The target is a HicB-like antitoxin domain-containing protein from the Parcubacteria group.

Target sequence: MKKTYHIKTKYGTFGVIIWYDRADKAYLVRVPSLDNAATFGSSLADAKRMAADLIELLCVVAFDKGKIVIDDERRVFGRSKFARTTGVAELIA

Starting nanobody, numbered sequentially along the chain: QLQLVESGGGLVQAGGSMRLSCAASRNIILYTMGWHRQAPGKQRELVAKIFRERPNYADSVKGRFTISRDNTKNTVYLQMNSLKVEDTAVYYCAAFDNLKAERYWGQGTQVTVSS

Every structure and outcome here comes from computational prediction, and none has been confirmed by experiment.

## Mutant 1: Ile96

Problem: The binder's Phe96, in CDR3, rests against the target's Ala38, Thr39 and Phe40. Is predicted binding better, worse or tied after changing phenylalanine 96 to isoleucine?

Solution: Far worse. No reliable binding pose emerges, which suggests that a branched side chain cannot replace the flat ring on this strand.

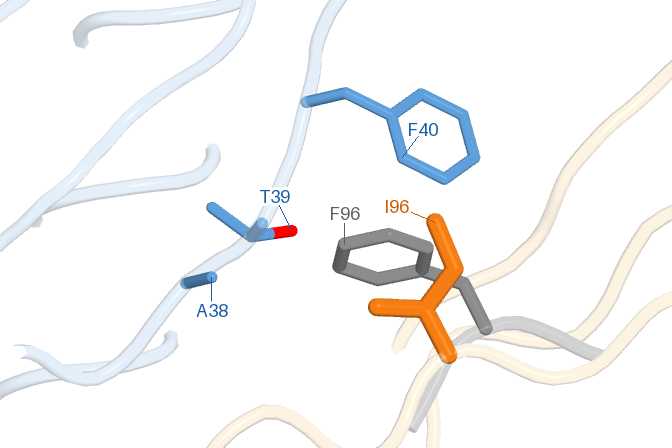
Phenylalanine 96 (gray) to isoleucine (orange), with the target's Ala38, Thr39 and Phe40 in blue. In every panel, a dashed line is a polar contact in that particular model; the description keeps to bonds found in a majority of the models.

## Mutant 2: Met52

Problem: In CDR2, Arg52 hydrogen-bonds to the target's Asp53 backbone and leans on its Leu57. True or false: arginine 52 to methionine weakens predicted binding.

Solution: True. The modelled complex becomes uncertain, leaving no trustworthy contacts to explain why.

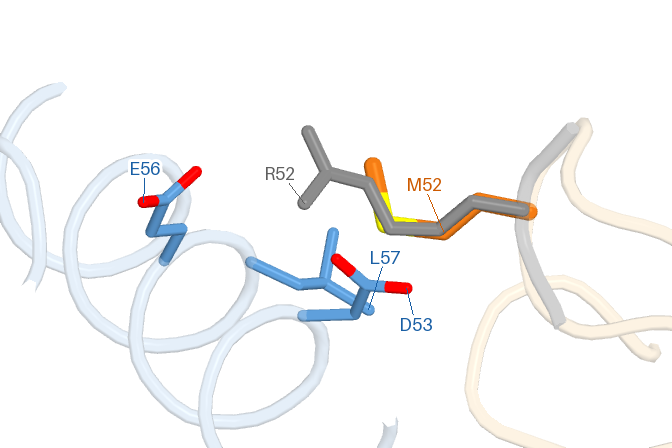
Arginine 52 to methionine, near the target's Asp53, Glu56 and Leu57.

## Mutant 3: Val96

Problem: Would phenylalanine 96 to valine, replacing the ring on the target's Ala38, Thr39 and Phe40, be a predicted gain or loss?

Solution: A large loss, with no dependable pose. Valine is probably too small to cover the same surface.

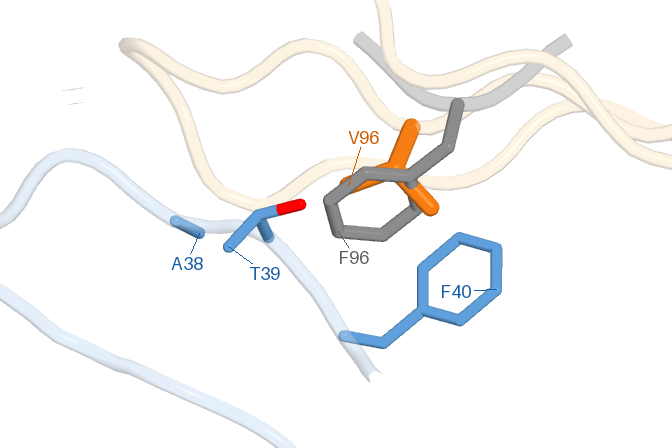
Phenylalanine 96 to valine, beside the target's Ala38, Thr39 and Phe40.

## Mutant 4: Trp29

Problem: Ile29, in CDR1, only grazes the target's Leu57. Does isoleucine 29 to tryptophan reduce affinity?

Solution: No, predicted affinity seems steady. Tryptophan settles against Leu57, but the extra contact apparently adds little, and the starting design remains the current lead.

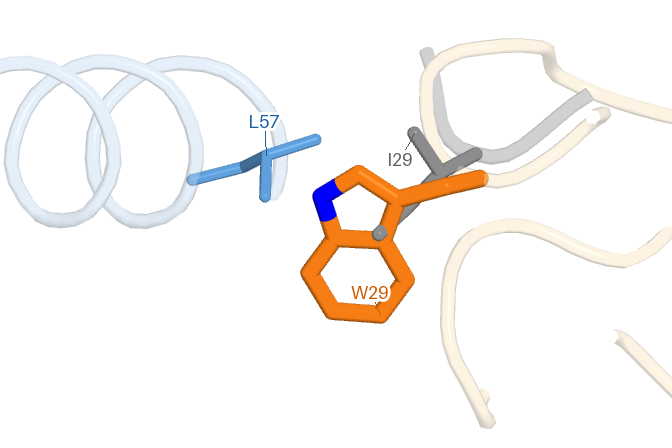
Isoleucine 29 to tryptophan, next to the target's Leu57.

## Mutant 5: Leu96

Problem: Does phenylalanine 96 to leucine improve binding at the target's Ala38, Thr39 and Phe40, or is it a liability?

Solution: It's a predicted liability, and the binder's placement is unclear. Leucine is similarly hydrophobic, so shape seems to matter too.

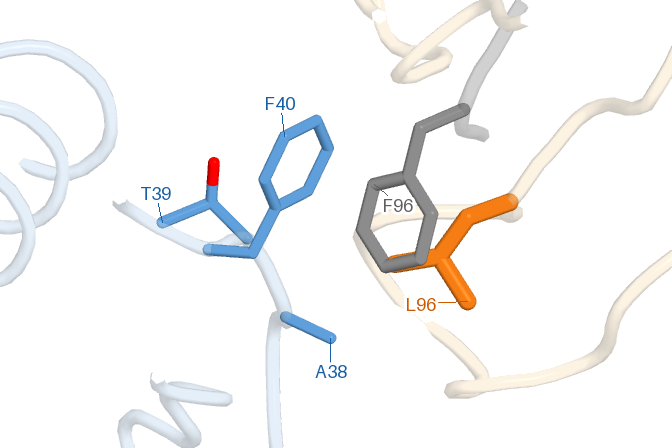
Phenylalanine 96 to leucine, with the target's Ala38, Thr39 and Phe40.

## Mutant 6: Arg29

Problem: Changing isoleucine 29 to arginine puts a charge where the binder brushes the target's Leu57. Better, worse or tie?

Solution: Better in the prediction, and this becomes the current lead. Arg29 lightly touches Leu57, Val60, Val61 and Asp64 on the target's helix. Attraction to the acidic Asp64 may help, although no salt bridge appears in this model.

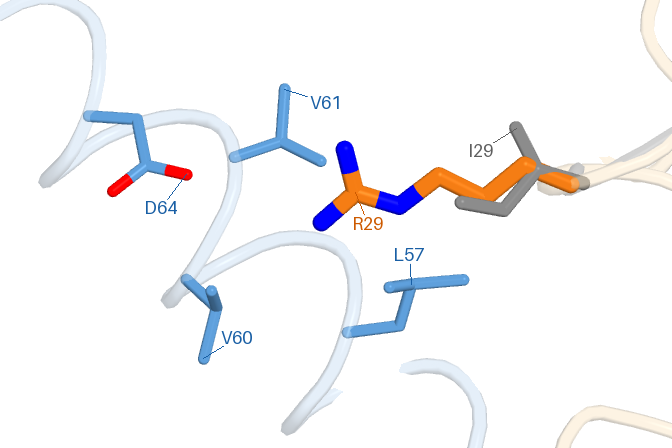
Isoleucine 29 to arginine, alongside the target's Leu57, Val60, Val61 and Asp64.

## Mutant 7: Gln99

Problem: Leu99, in CDR3, makes marginal contact with the target's Leu58. True or false: leucine 99 to glutamine makes a weaker binder.

Solution: False, it is predicted to bind more strongly, and the edit joins Arg29 in the current lead. Gln99 has no consistent target contact, but Arg29 gains a salt bridge to the target's Asp64, so the benefit may be indirect.

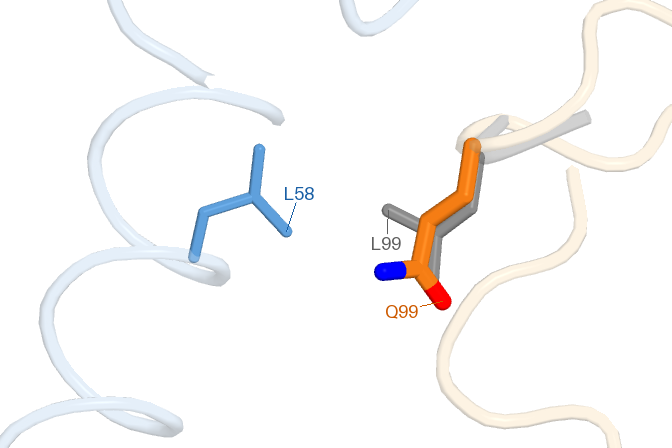
Leucine 99 to glutamine, near the target's Leu58.

## Mutant 8: Thr103

Problem: In the current lead, CDR3's Arg103 just reaches the target's Phe40. Would arginine 103 to threonine be a gain or a loss?

Solution: A predicted loss. Threonine makes no lasting contact, while the binder's Arg52 now leans on the target's Glu56. Arg103 pairs with the target's Asp24 in the starting model, so its charge or reach may matter.

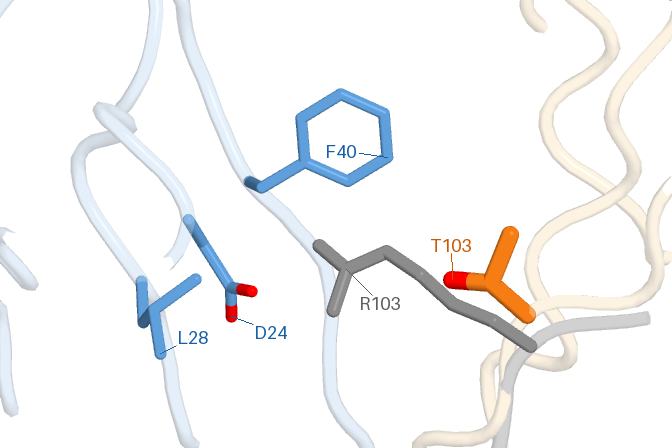
Arginine 103 to threonine, with the target's Asp24, Leu28 and Phe40.

## Mutant 9: Leu96 in a new setting

Problem: With Arg29 and Gln99 in the binder, Phe96 still covers the target's Ala38, Thr39 and Phe40. Does phenylalanine 96 to leucine reduce affinity here?

Solution: Yes, predicted affinity falls sharply, and no convincing pose is found. The two retained edits apparently cannot compensate for the missing ring.

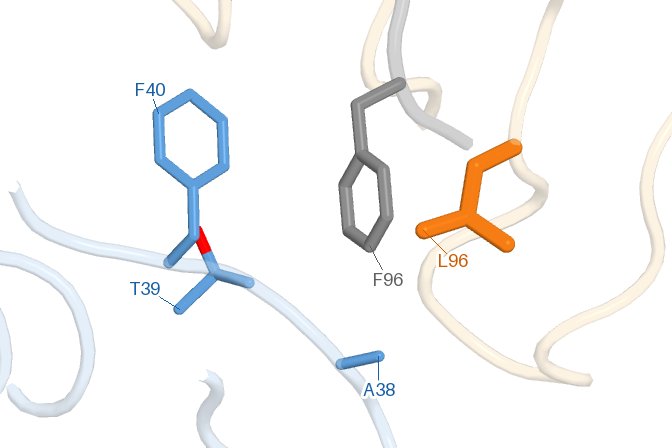
Phenylalanine 96 to leucine, beside the target's Ala38, Thr39 and Phe40.

## Mutant 10: Lys52

Problem: The binder's Arg52 now lies against the target's Asp53 and Leu57, hydrogen-bonds to the Asp53 backbone and forms a salt bridge with Glu56. Does arginine 52 to lysine improve binding, or is it a liability?

Solution: Neither; it's predicted to be neutral and is not kept. Lysine preserves the packing but loses both polar contacts, and the binder's Arg29 loses its bridge to the target's Asp64. These links may contribute little.

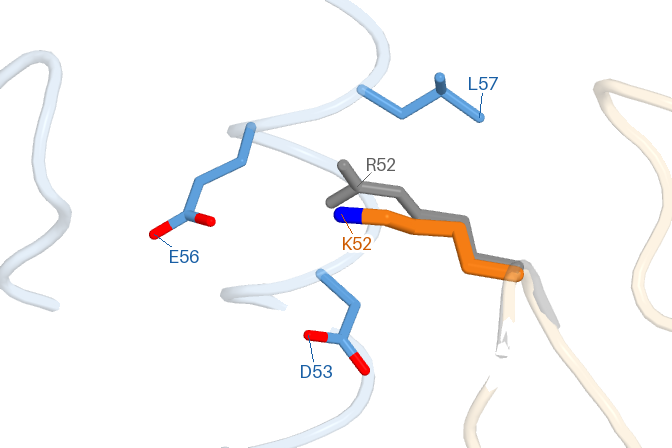
Arginine 52 to lysine, with the target's Asp53, Glu56 and Leu57.

## Mutant 11: Asn96

Problem: Phenylalanine 96 to asparagine swaps the ring on the target's Ala38, Thr39 and Phe40 for an amide. Tag the prediction: better, worse or tie.

Solution: Far worse, with no credible docking arrangement. A small polar group probably cannot supply the ring's broad nonpolar contact.

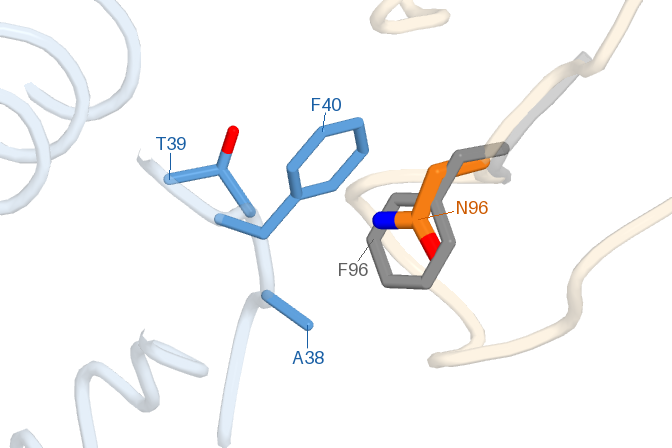
Phenylalanine 96 to asparagine, near the target's Ala38, Thr39 and Phe40.

## Mutant 12: Ser98

Problem: CDR3's Asn98 hydrogen-bonds to the target's Ala38 backbone, partly through its own backbone, and sits against the target's Leu54. True or false: asparagine 98 to serine weakens binding.

Solution: False, predicted binding strengthens, and Ser98 enters the current lead. Serine keeps those contacts. The binder's Gln99 now meets the target's Leu58, while Arg52 loses its bridge to the target's Glu56. The smaller side chain may let CDR3 sit more snugly.

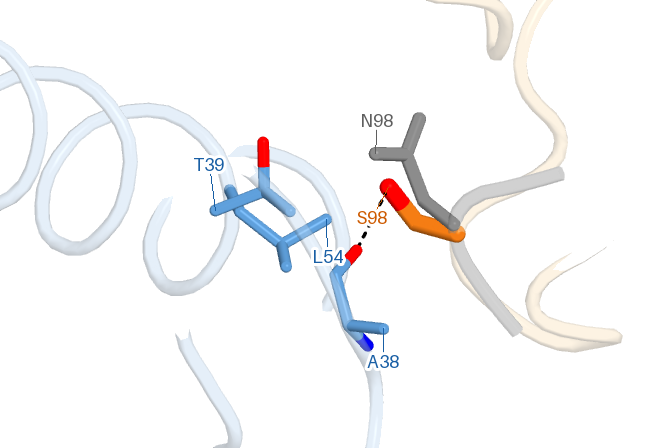
Asparagine 98 to serine, among the target's Ala38, Thr39 and Leu54.

## Mutant 13: Lys52 in a new setting

Problem: The binder's Arg52 now simply rests on the target's Asp53 and Leu57. Would arginine 52 to lysine be a predicted gain or loss?

Solution: Neither one, so arginine stays. Lysine retains the packing and adds a hydrogen bond to the Asp53 backbone, again suggesting that this bond counts for little.

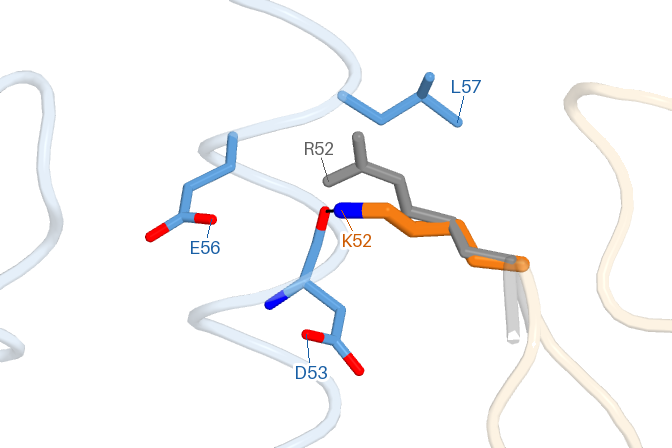
Arginine 52 to lysine, beside the target's Asp53, Glu56 and Leu57.

## Mutant 14: Trp96

Problem: Phenylalanine 96 to tryptophan enlarges the aromatic group on the target's Ala38, Thr39 and Phe40. Does it reduce affinity?

Solution: Yes, computed affinity drops steeply. Tryptophan keeps these contacts and hydrogen-bonds to the Ala38 backbone, but the binder's Gln99 and Arg103 come away from the target's Leu58 and Phe40, respectively. Its bulk probably disturbs the rest of CDR3.

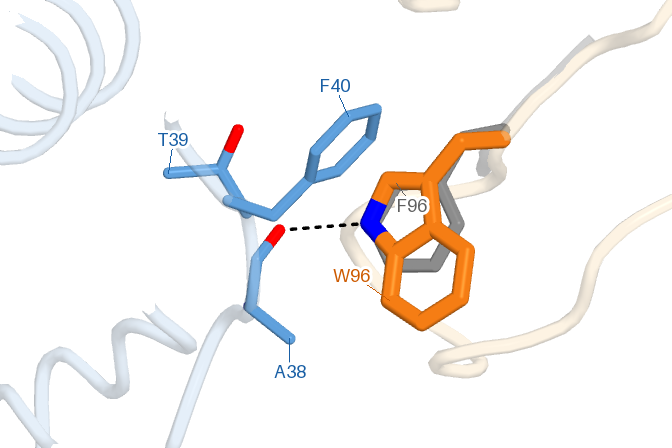
Phenylalanine 96 to tryptophan, with the target's Ala38, Thr39 and Phe40.

## Mutant 15: Glu101

Problem: Ala101, in CDR3, skims the target's Arg30 and Ala38. Does alanine 101 to glutamate improve binding, or is it a liability?

Solution: It's a predicted liability. Glutamate forms a salt bridge with Arg30 and presses on Ala38, and the binder's Arg52 regains its bridge to the target's Glu56. These contacts don't explain the loss, though stripping water from the new charge may be costly.

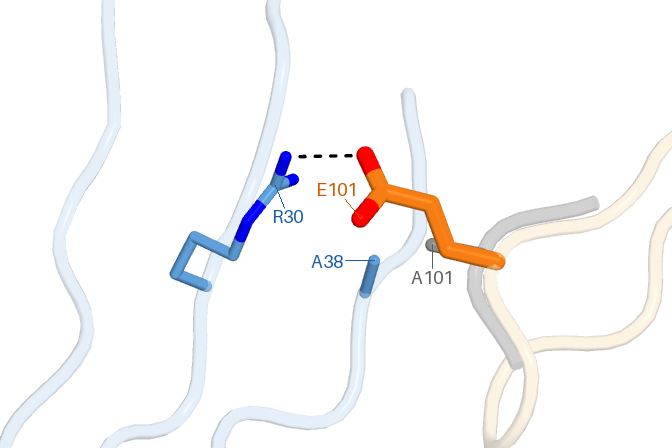
Alanine 101 to glutamate, near the target's Arg30 and Ala38.

## Mutant 16: Asn96 in a new setting

Problem: With Ser98 in the binder, Phe96 still lies across the target's Ala38, Thr39 and Phe40. Is phenylalanine 96 to asparagine now better, worse or tied?

Solution: Far worse in the prediction. Asn96 holds only Phe40. The binder's Lys49 gains contact with the target's Gly41, but in CDR3, Ser98 loses a hydrogen bond and Gln99 and Arg103 lose their packing. Phenylalanine may help position the whole loop.

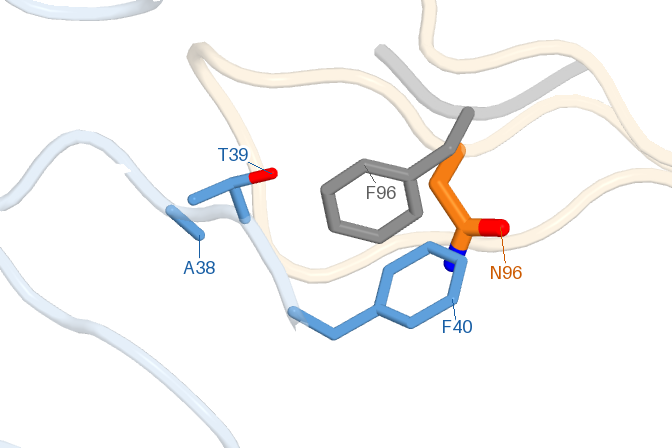
Phenylalanine 96 to asparagine, beside the target's Ala38, Thr39 and Phe40.

## Mutant 17: Arg56

Problem: Asn56, in CDR2, hydrogen-bonds to the target's Ser42. True or false: asparagine 56 to arginine weakens predicted binding.

Solution: True. Arginine contacts the target's Asp46 and Arg49, forming a salt bridge with the first but bringing positive charge close to the second. The binder's Gln99 also leaves the target's Leu58. Repulsion and lost contacts plausibly outweigh the new bridge.

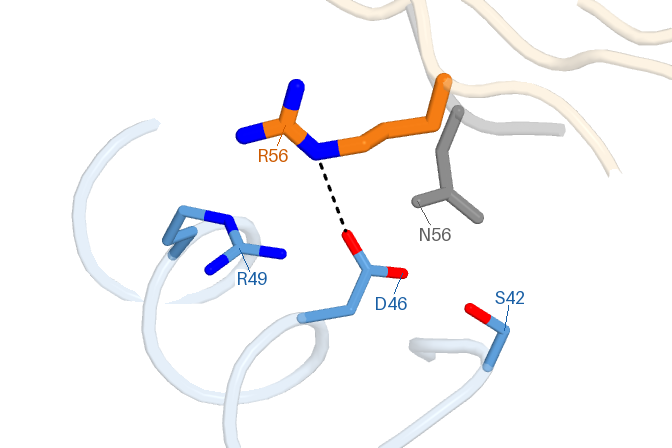
Asparagine 56 to arginine, with the target's Ser42, Asp46 and Arg49.

## Mutant 18: Ile51

Problem: CDR2's Phe51 nestles against Met50, Asp53, Leu54 and Leu57 on the target's helix. Would phenylalanine 51 to isoleucine be a gain or a loss?

Solution: A large predicted loss. Isoleucine touches the same residues, but contacts shift elsewhere. Among them, the binder's Asn56 switches from the target's Ser42 to Asp46, and its Ser98 loses a hydrogen bond to the target's Ala38. The smaller, branched side chain may change how the nanobody sits.

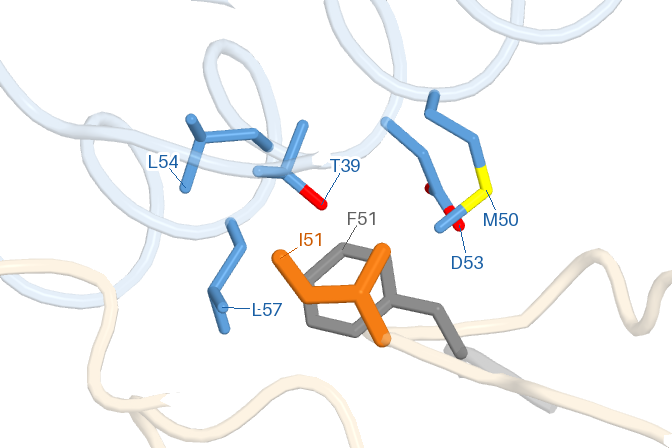
Phenylalanine 51 to isoleucine, among the target's Thr39, Met50, Asp53, Leu54 and Leu57.

## Mutant 19: Val52

Problem: Arginine 52 to valine shortens the side chain lying on the target's Asp53 and Leu57. Does it reduce affinity?

Solution: No, predicted affinity seems steady, and the current lead stands. Valine only brushes Leu57, so neither length nor charge appears essential here. That leaves methionine's loss in the starting design unexplained.

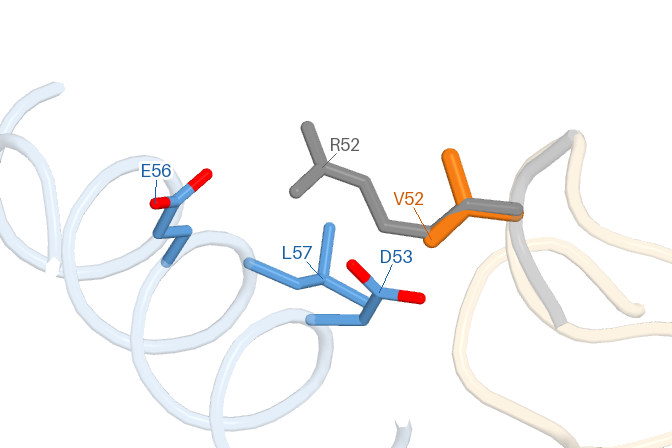
Arginine 52 to valine, near the target's Asp53, Glu56 and Leu57.

## What this target wants

The best design carries isoleucine 29 to arginine, leucine 99 to glutamine and asparagine 98 to serine. It is predicted to bind far better than the starting nanobody, with a confidently modelled interface.

Final sequence: QLQLVESGGGLVQAGGSMRLSCAASRNIRLYTMGWHRQAPGKQRELVAKIFRERPNYADSVKGRFTISRDNTKNTVYLQMNSLKVEDTAVYYCAAFDSQKAERYWGQGTQVTVSS

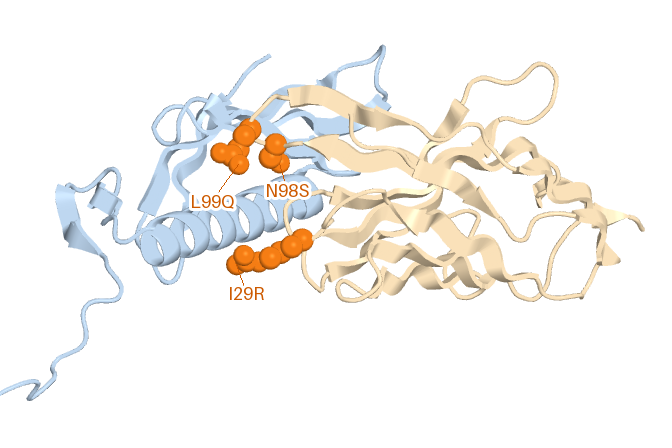
The final complex, with the target pale blue, the binder pale orange and the changed side chains as orange spheres.

Above all, the predictions favor two phenylalanines in the binder: Phe96 on the target's strand from Ala38 to Phe40, and Phe51 on its helix from Met50 to Leu57. Aliphatic, polar and larger aromatic replacements all do worse at 96, as does isoleucine at 51.

Around these anchors, they favor a small hydrogen-bonding serine at binder position 98, glutamine over leucine at 99, and arginine at 29, although Arg29 has no firm contact in the final model. They also favor keeping Asn56 and Arg103. Position 52 is more forgiving, accepting lysine or valine in later designs, though not methionine at the start.

The predictions argue against adding a charge merely because a partner is nearby. The binder's Glu101 and Arg56 each form a salt bridge, yet each weakens predicted binding.